Client: The target is terminase, with this sequence: MTDTPTTPKAPTAPSDLARNGAGRKLWRDIAASGKYILRPDELRILHAACRCADKVVALGAKKAAIEAHPRFAELMMKGSMGQPVENPLQARVYKIDDDIRNQEVTLAGHLARLKLPDDDAGAGEQPRSVSARDAANSRWGKTG

The starting minibinder is: NDEVEEELERAFEAFLKAMDKLEEDDDMSESEYLKARRELRKALAEYLKAVRKVASSSSSSSSS

The predicted pose of the binder on its target:
């Protein structure tokens, strides 16, 4: 009887996103901004993008810590048996850089799959609202 | 100096191990994840302390 609908709430960010992290910021910018209404499948894509954003930040922090190692710049390091070995810290950073690049590509791919309304002249015709997006999906999304 | 360098290696490996644990475990509950993040911060602090010890002992301009 008093079940009058309240104002729809923004979708709650998934709990696996880092607190005060890049993933939660991205979630708020897209799902909680009031600019878009996302379907459940689009929210799953957004969640994956937010996970990628958090992982990029975490990988960057790991890289910075390795680069702080006092012997990071050395060409050779002392092995566990005292023998000289190639510096494994540089190899670890190269691997991290590659992982970051892969995460950024994956992130961009997820955002492209969301097909958020944009101002670019590609489609030209901008639907008035997010709800109209569903009705115009085939016309809007993949014409180009 | 050897003892300080061994301490650095130990702290560095512990830090990397804590990072790897967080990166591999998608099955953690939120509370387990937060606990592991706190332990990672502790390992990072120990590592940075060891870095500072090595820097003060090895890079000293003992020219004085």
């Amino acid at each position: 009887m008093t079940d009058t609908p309240t104002t729809p709430k923004a979708p709650t960010a998934p709990s696996d996103l880092a607190r005060n992290g890049a993933g939660r910021k991205l979630w708020r910018d897209i799902a909680a901004s009031g600019k878009y209404i996302l379907r459940p499948d689009e929210l799953r894509i957004l969640h994956a993008a937010c996970r990628c954003a958090d992982k990029v930040v975490a990988l960057g922090a790991k890289k910075a810590a390795i680069e702080a190692h006092p012997r990071f710049a050395e060409l050779m390091m002392k092995g566990s048996m005292g023998q000289p070995v190639e510096n494994p810290l540089q190899a670890r950073v190269y691997k991290i850089d590659d992982d970051i690049r892969n995460q950024e590509v994956t992130l961009a791919g997820h955002l492209a799959r969301l097909k958020l309304p944009d101002d670019d002249a590609g489609a030209g015709e901008q639907p008035r609202s997010v709800s109209a997006r569903d009705a115009a999906n085939s016309r809007w999304g993949k014409t180009g | 100096n050897d003892e300080v360098e061994e301490e650095l290696e130990r702290a560095f490996e512990a830090f990397l191990k804590a990072m790897d644990k967080l990166e591999e475990d998608d099955d953690m509950s939120e509370s387990e994840y937060l606990k592991a993040r706190r332990e990672l911060r502790k390992a990072l602090a120990e590592y940075l302390k060891a870095v500072r010890k090595v820097a003060s002992s090895s890079s000293s301009s003992s020219s004085s």

Consultant: All structures and outcomes here are computed, so each verdict reflects a predicted interface and not a measured affinity.

Client: What does p.Asp26Tyr/p.Ser58Asp do to the binder?

Consultant: It ranks about level with the starting design, which remains our template, the design that swaps are made on. In helix 1, Asp26 gives up a salt bridge to target Arg51, and tyrosine finds no lasting partner. Position 58, in helix 2, has none before or after. The bridge appears dispensable.

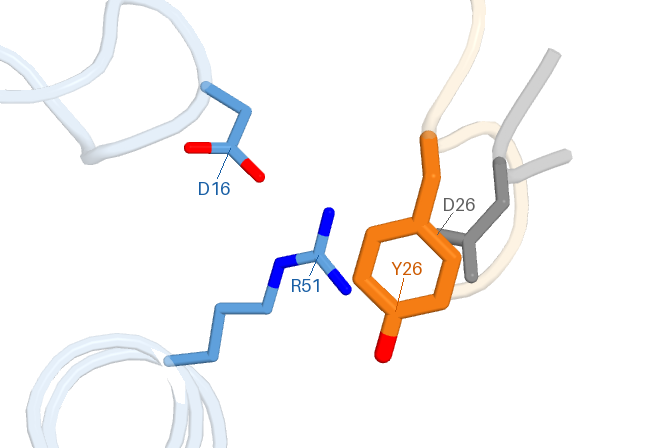
The p.Asp26Tyr swap near target Asp16 and Arg51, with the old side chain gray, the new one orange and target residues blue. The close-ups each come from a single predicted structure, whose polar contacts are dashed; only those that persist from model to model count as bonds in the text.

Client: What about p.Phe15Tyr/p.Glu30Asp/p.Ser58Asp?

Consultant: This variant is a better predicted binder and becomes the template. Tyr15 in helix 1 rests against target Ala65, as phenylalanine does. In helix 2, shortening Glu30 removes a faint touch on target Ser15, and Asp58 has no steady partner. These contacts don't explain the gain, and no single swap can claim it.

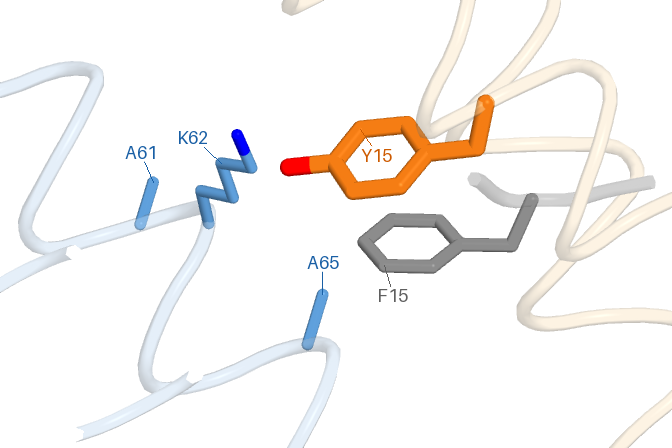
The p.Phe15Tyr swap beside target Ala61, Lys62 and Ala65.

Client: How does p.Tyr33Phe/p.Arg37Lys/p.Tyr47His fare?

Consultant: It scores far below the template. Along the template's helix 2, Tyr33 lies against target Asp16 and Arg37 against target Ala18, while Tyr47 touches target Ala65 and His69 and hydrogen-bonds to their backbone. The variant cannot be placed reliably. Histidine may be too short to stand in for the tyrosine hydroxyl, though the other swaps could contribute.

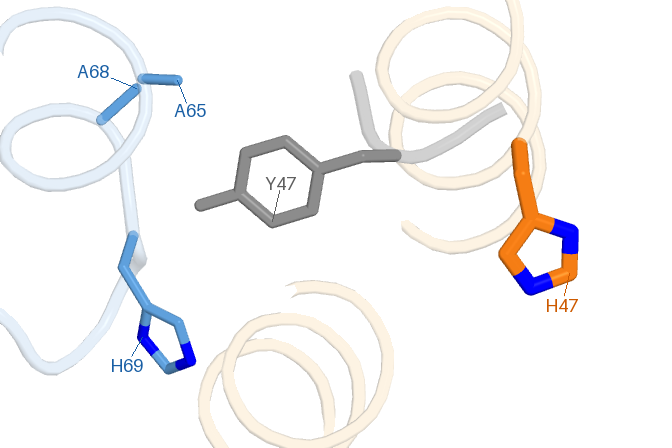
The p.Tyr47His swap overlaid on the template's pose, with target Ala65, Ala68 and His69.

Client: And p.Leu8Phe/p.Tyr33Arg/p.Leu34Ile?

Consultant: Predicted affinity falls sharply. Beforehand, Leu8 in helix 1 meets target Pro70, Tyr33 meets target Asp16, and Leu34 in helix 2 grazes target Ser15. Afterwards, no dependable arrangement emerges. Arginine near an aspartate sounds attractive, but it costs an aromatic ring, and phenylalanine might crowd the proline. The cause stays unresolved.

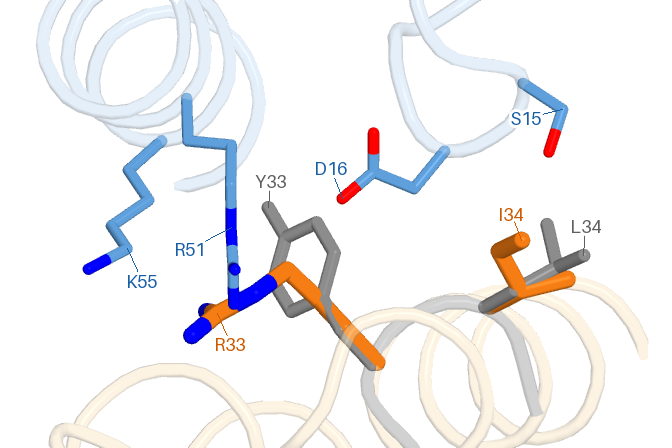
The p.Tyr33Arg/p.Leu34Ile swaps overlaid on the template's pose, with target Ser15, Asp16, Arg51 and Lys55.

Client: What happens with p.Asp20Leu alone?

Consultant: It ranks lower. The template's Asp20, in helix 1, forms salt bridges with target Lys62 and Arg92. The variant's placement is uncertain, but leucine has no charge to offer either residue, so this positive patch probably favors an acidic partner.

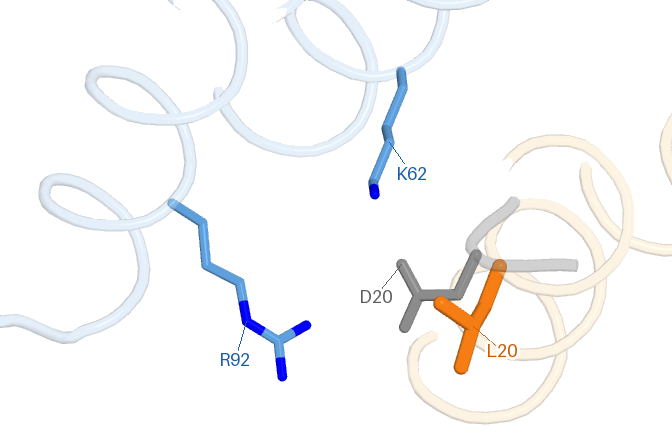
The p.Asp20Leu swap with target Lys62 and Arg92.

Client: Where does p.Leu8Lys/p.Glu9Gln/p.Arg37Tyr land?

Consultant: It is a much poorer predicted binder. In the template, Leu8 sits against target Pro70, neighboring Glu9 hydrogen-bonds to target His69, and Arg37 contacts target Ala18. The new contacts are too uncertain to read. Putting charged lysine against a nonpolar proline ring is one plausible cost among the three swaps.

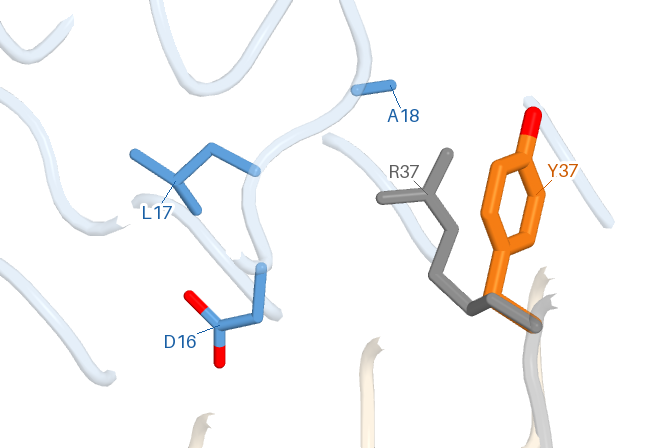
The p.Arg37Tyr swap overlaid on the template's pose, with target Asp16, Leu17 and Ala18.

Client: What does p.Phe12Leu do?

Consultant: Predicted affinity is about unchanged, and the template keeps Phe12. That helix 1 ring nestles against target Ile66, His69 and Leu89, whereas leucine only brushes those residues and target Arg92. A smaller hydrophobic side chain seems adequate despite the lighter contact.

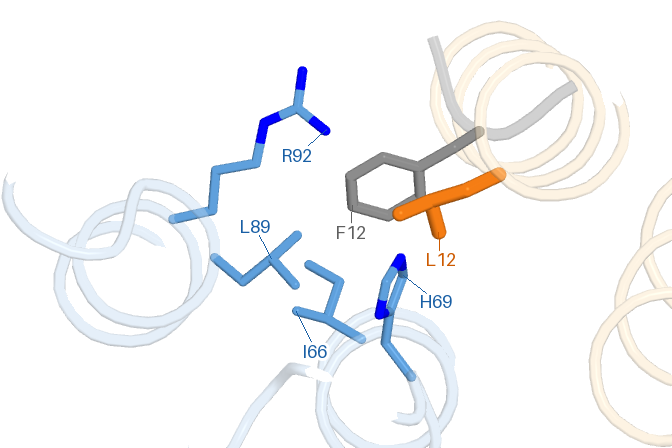
The p.Phe12Leu swap among target Ile66, His69, Leu89 and Arg92.

Client: And p.Val51Ile?

Consultant: Predicted affinity rises, making this the template. Both side chains reach from helix 2 to target Pro70, and isoleucine's extra carbon may fit it better. The binder also shifts. Its Met19 moves from target Ala58 to Ala61, its Glu23 loses a salt bridge to target Lys62 and settles against Ala58, and its Met28 gains a backbone hydrogen bond to target Arg19. Binder Tyr47 stops packing against target His69. The benefit may come from this wider adjustment.

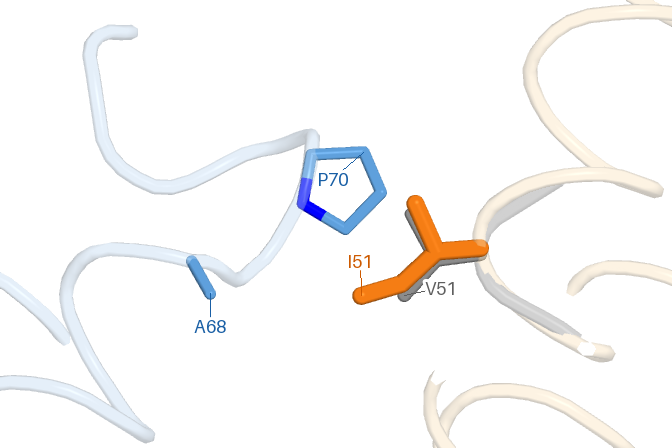
The p.Val51Ile swap with target Ala68 and Pro70, the old binder overlaid on the new pose.

Client: How about p.Phe12Asn/p.Val54Glu?

Consultant: It ranks far lower. The template's Phe12 covers target Ile66, His69 and Leu89, and Val54 in helix 2 leans on target Pro70. The variant has no trustworthy docking position. Both swaps bring polar groups to largely nonpolar surfaces, where shedding water is likely to be costly.

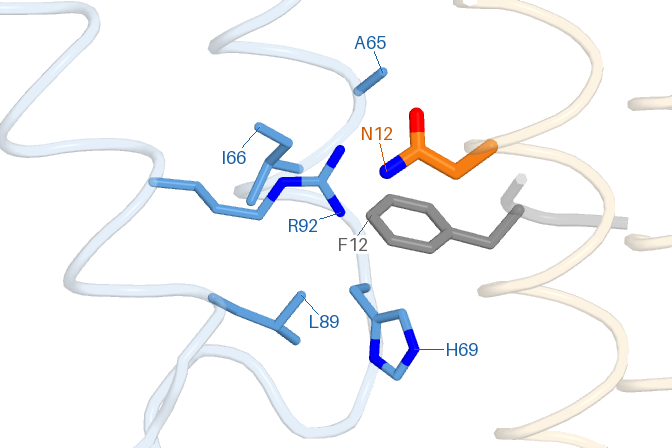
The p.Phe12Asn swap overlaid on the template's pose, with target Ile66, His69 and Leu89.

Client: What comes of p.Glu5Asp/p.Tyr15Lys/p.Ser29Asp?

Consultant: Predicted affinity is much lower. In the template, Glu5 in helix 1 forms a salt bridge with target Arg71, Tyr15 covers target Ala65, and loop residue Ser29 skims target Arg19. Where the variant sits is unclear. Aspartate might fall short of Arg71, or lysine might replace the ring poorly on a target helix already rich in lysines.

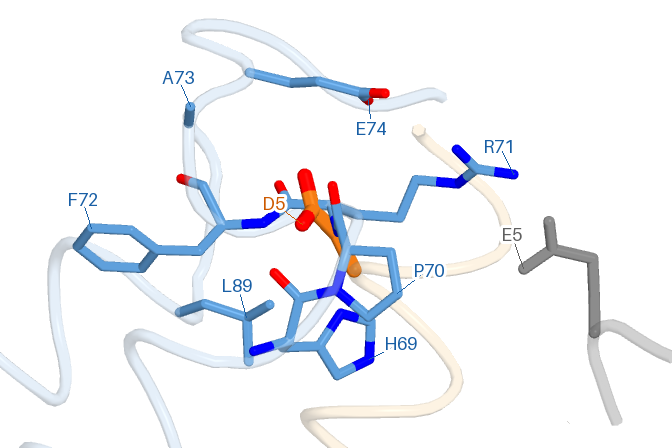
The p.Glu5Asp swap overlaid on the template's pose, with target His69, Pro70 and Arg71.

Client: And p.Glu9Asp/p.Glu23Asp?

Consultant: This variant scores far below the template. Before the swaps, helix 1 uses Glu9 to hydrogen-bond with target His69, and Glu23 to pair with target Lys55 and touch Ala58. After them, no clear binding geometry is predicted. The charges are preserved, so shorter reach or aspartate's weaker preference for helices may be responsible.

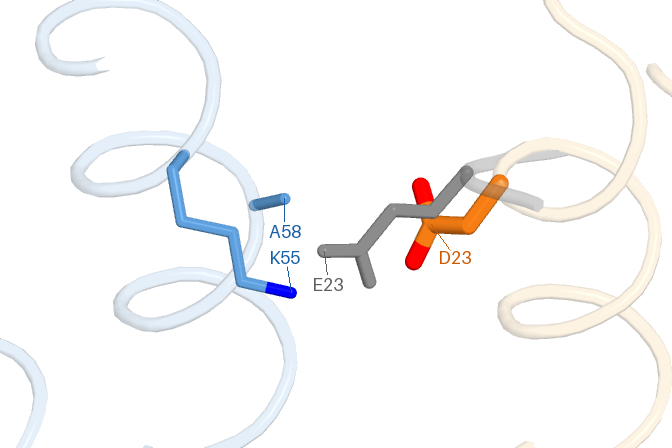
The p.Glu23Asp swap overlaid on the template's pose, with target Lys55 and Ala58.

Client: What does p.Phe12Leu do now that Ile51 is present?

Consultant: It again ranks about level, so Phe12 stays. Leucine settles against target Ala65 in place of the ring's contacts with target Ile66, His69 and Leu89. Finding another nonpolar partner may be what compensates.

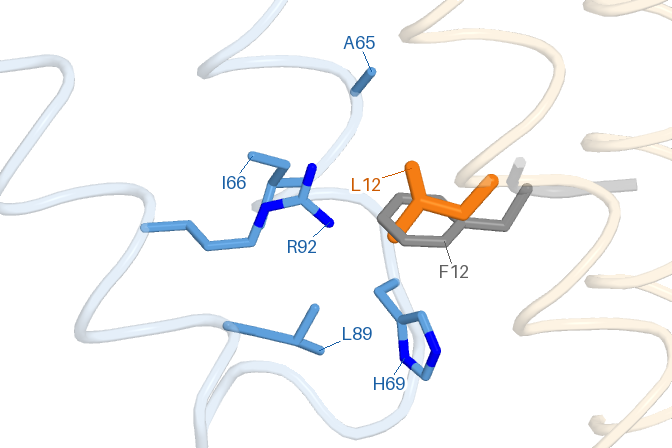
The p.Phe12Leu swap with target Ala65, Ile66, His69, Leu89 and Arg92.

Client: How does p.Tyr47Leu compare?

Consultant: It is a far poorer predicted binder. The template's Tyr47 hydrogen-bonds to the backbone of target Ala65 and His69, and with leucine the binder has no convincing placement. This lone swap shows that the position matters, probably because a rigid ring holds the hydroxyl where the target backbone can use it. Leucine has neither feature.

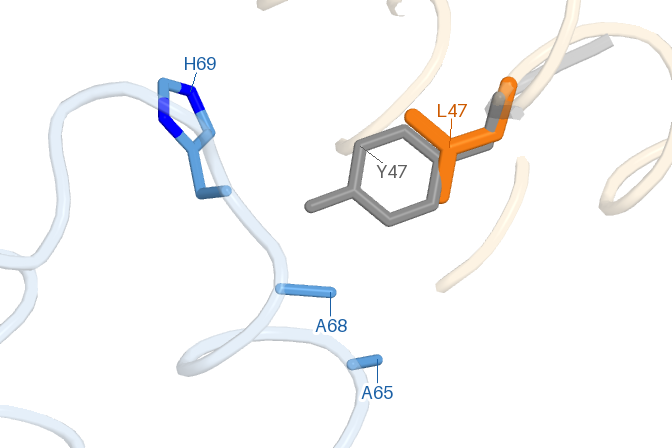
The p.Tyr47Leu swap overlaid on the template's pose, with target Ala65, Ala68 and His69.

Client: What about p.Tyr15Arg/p.Tyr47Thr?

Consultant: Predicted affinity falls steeply. The binder loses both the Tyr15 ring over target Ala65 and the tyrosine that bonds to the backbone of target Ala65 and His69. No new contacts can be assigned with confidence. Threonine has a hydroxyl, but likely on too short a side chain to span that gap.

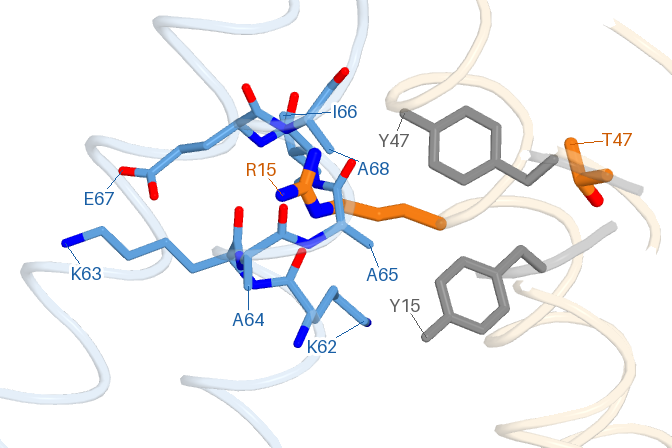
The p.Tyr15Arg/p.Tyr47Thr swaps overlaid on the template's pose, with target Lys62 through Ala68.

Client: And p.Asp26Tyr/p.Asp27Gly?

Consultant: It scores above the template and replaces it. Binder Asp26 bridges to target Arg51 but also lies near the like charge of target Asp16, which the new tyrosine lightly touches. Loop position 27 has no steady contact either way. Relief of repulsion may help. However, Tyr26 brings no gain in the earlier variant, so the shifted pose or the flexible glycine may matter too.

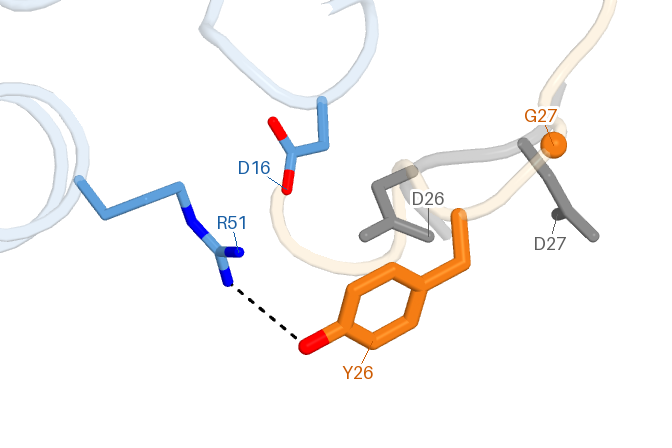
The p.Asp26Tyr/p.Asp27Gly swaps with target Asp16 and Arg51.

Client: What is the result for p.Leu8Lys/p.Ile51Glu?

Consultant: It ranks much lower. The template's Leu8 presses against target His69 and Pro70, and its Ile51 against target Ala68 and Pro70. The variant docks differently, with Lys8 lacking a steady partner and Glu51 just grazing the proline. This suggests that charged side chains suit that surface poorly.

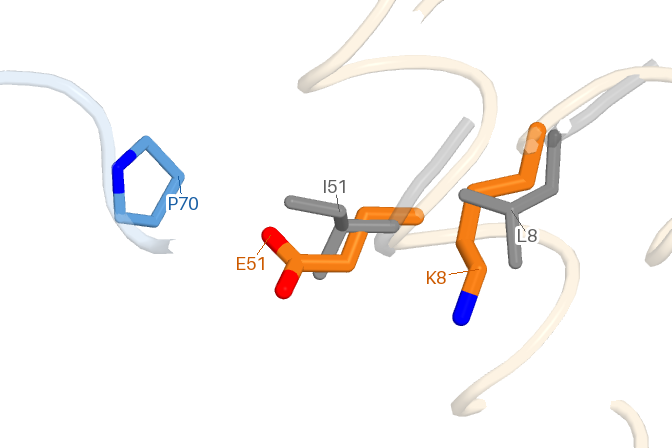
The p.Leu8Lys/p.Ile51Glu swaps around target Pro70, the old binder overlaid on the new pose.

Client: How does p.Glu5Ala/p.Leu8Phe/p.Phe12Ile do?

Consultant: Its predicted affinity is far lower. Alanine cannot keep Glu5's salt bridge to target Arg71, and the other swaps reshape the side chains covering target Ile66, His69, Pro70 and Leu89. The resulting complex is too uncertain to interpret. Both variants with Phe8 fare badly, which hints that shape matters alongside hydrophobicity, but neither isolates it.

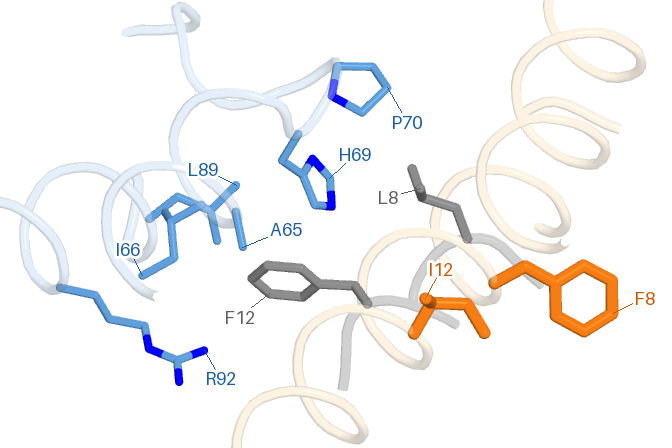
The p.Leu8Phe/p.Phe12Ile swaps overlaid on the template's pose, with target Ile66, His69, Pro70 and Leu89.

Client: And p.Asp25Ala/p.Ser63Ala?

Consultant: It ranks higher and becomes the template. Neither position 25 in helix 1 nor 63 in helix 2 holds a steady target contact, before or after. Elsewhere, binder Phe12 gains contact with target Arg92, and binder Met28 loses its backbone hydrogen bond to target Arg19. Alanine may stabilize the helices, but the contacts give no clear explanation.

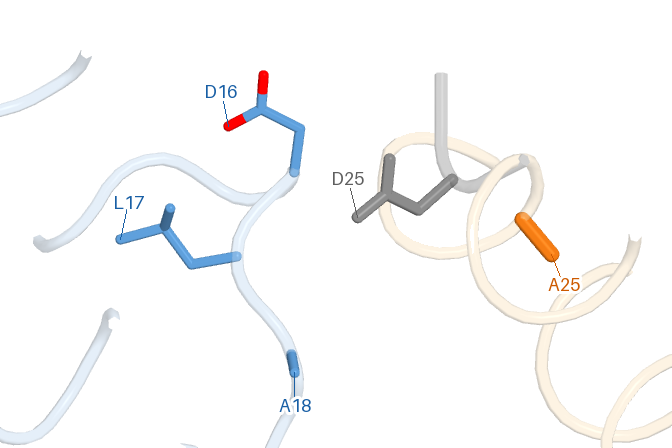
The p.Asp25Ala swap with target Asp16, Leu17 and Ala18.

Client: Which design is best overall?

Consultant: This latest template, which ranks far above the start and has a confidently predicted interface. It carries p.Phe15Tyr/p.Asp25Ala/p.Asp26Tyr/p.Asp27Gly/p.Glu30Asp/p.Val51Ile/p.Ser58Asp/p.Ser63Ala.

Its sequence is: NDEVEEELERAFEAYLKAMDKLEEAYGMSDSEYLKARRELRKALAEYLKAIRKVASSDSSSSAS

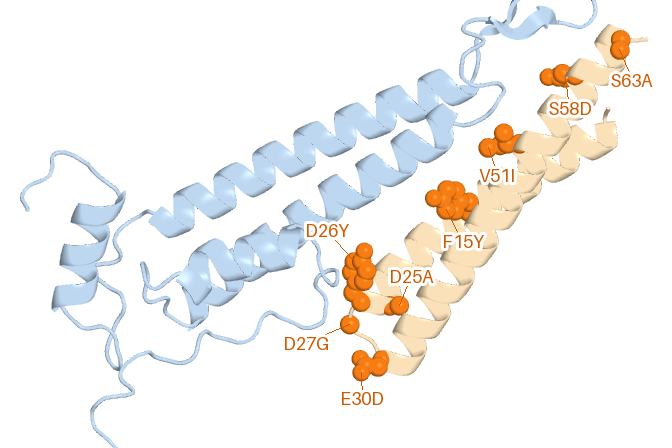
The whole final complex, with the target pale blue, the binder pale orange and side chains that differ from the start as orange spheres.

Client: So what does this target want from a binder?

Consultant: The predictions favor a hydrophobic face along the target stretch from Ala61 to Pro70. Binder Leu8, Ile51 and Val54 gather around target Pro70, with isoleucine preferred to valine at 51. Binder Phe12 covers target Ile66, His69, Leu89 and Arg92, though leucine does about as well in earlier templates. Binder Tyr15, Leu16 and Met19 continue the face over target Ala65, Lys62 and Ala61. Tyrosine is strongly favored at binder position 47, where it hydrogen-bonds to the target backbone.

Around that face, they favor acidic side chains opposite the target's positive charges. The clearest case is binder Asp20 with target Lys62. The final model also pairs binder Glu5 and Asp58 with target Arg71, Glu13 with target Arg92, Glu23 with target Lys55, and Asp30 with target Arg19. Near target Asp16, the preferred design instead has neutral residues at 25 to 27, and its Tyr26 and Tyr33 lie against the target loop from Asp16 to Arg19.

The predictions argue most directly against leucine in place of binder Tyr47 or Asp20. Less certainly, because those swaps come in groups, they disfavor charged or small polar side chains at binder positions 8, 12, 15, 51 and 54, a bulky ring at 8, and shortening the glutamates at 5, 9 and 23.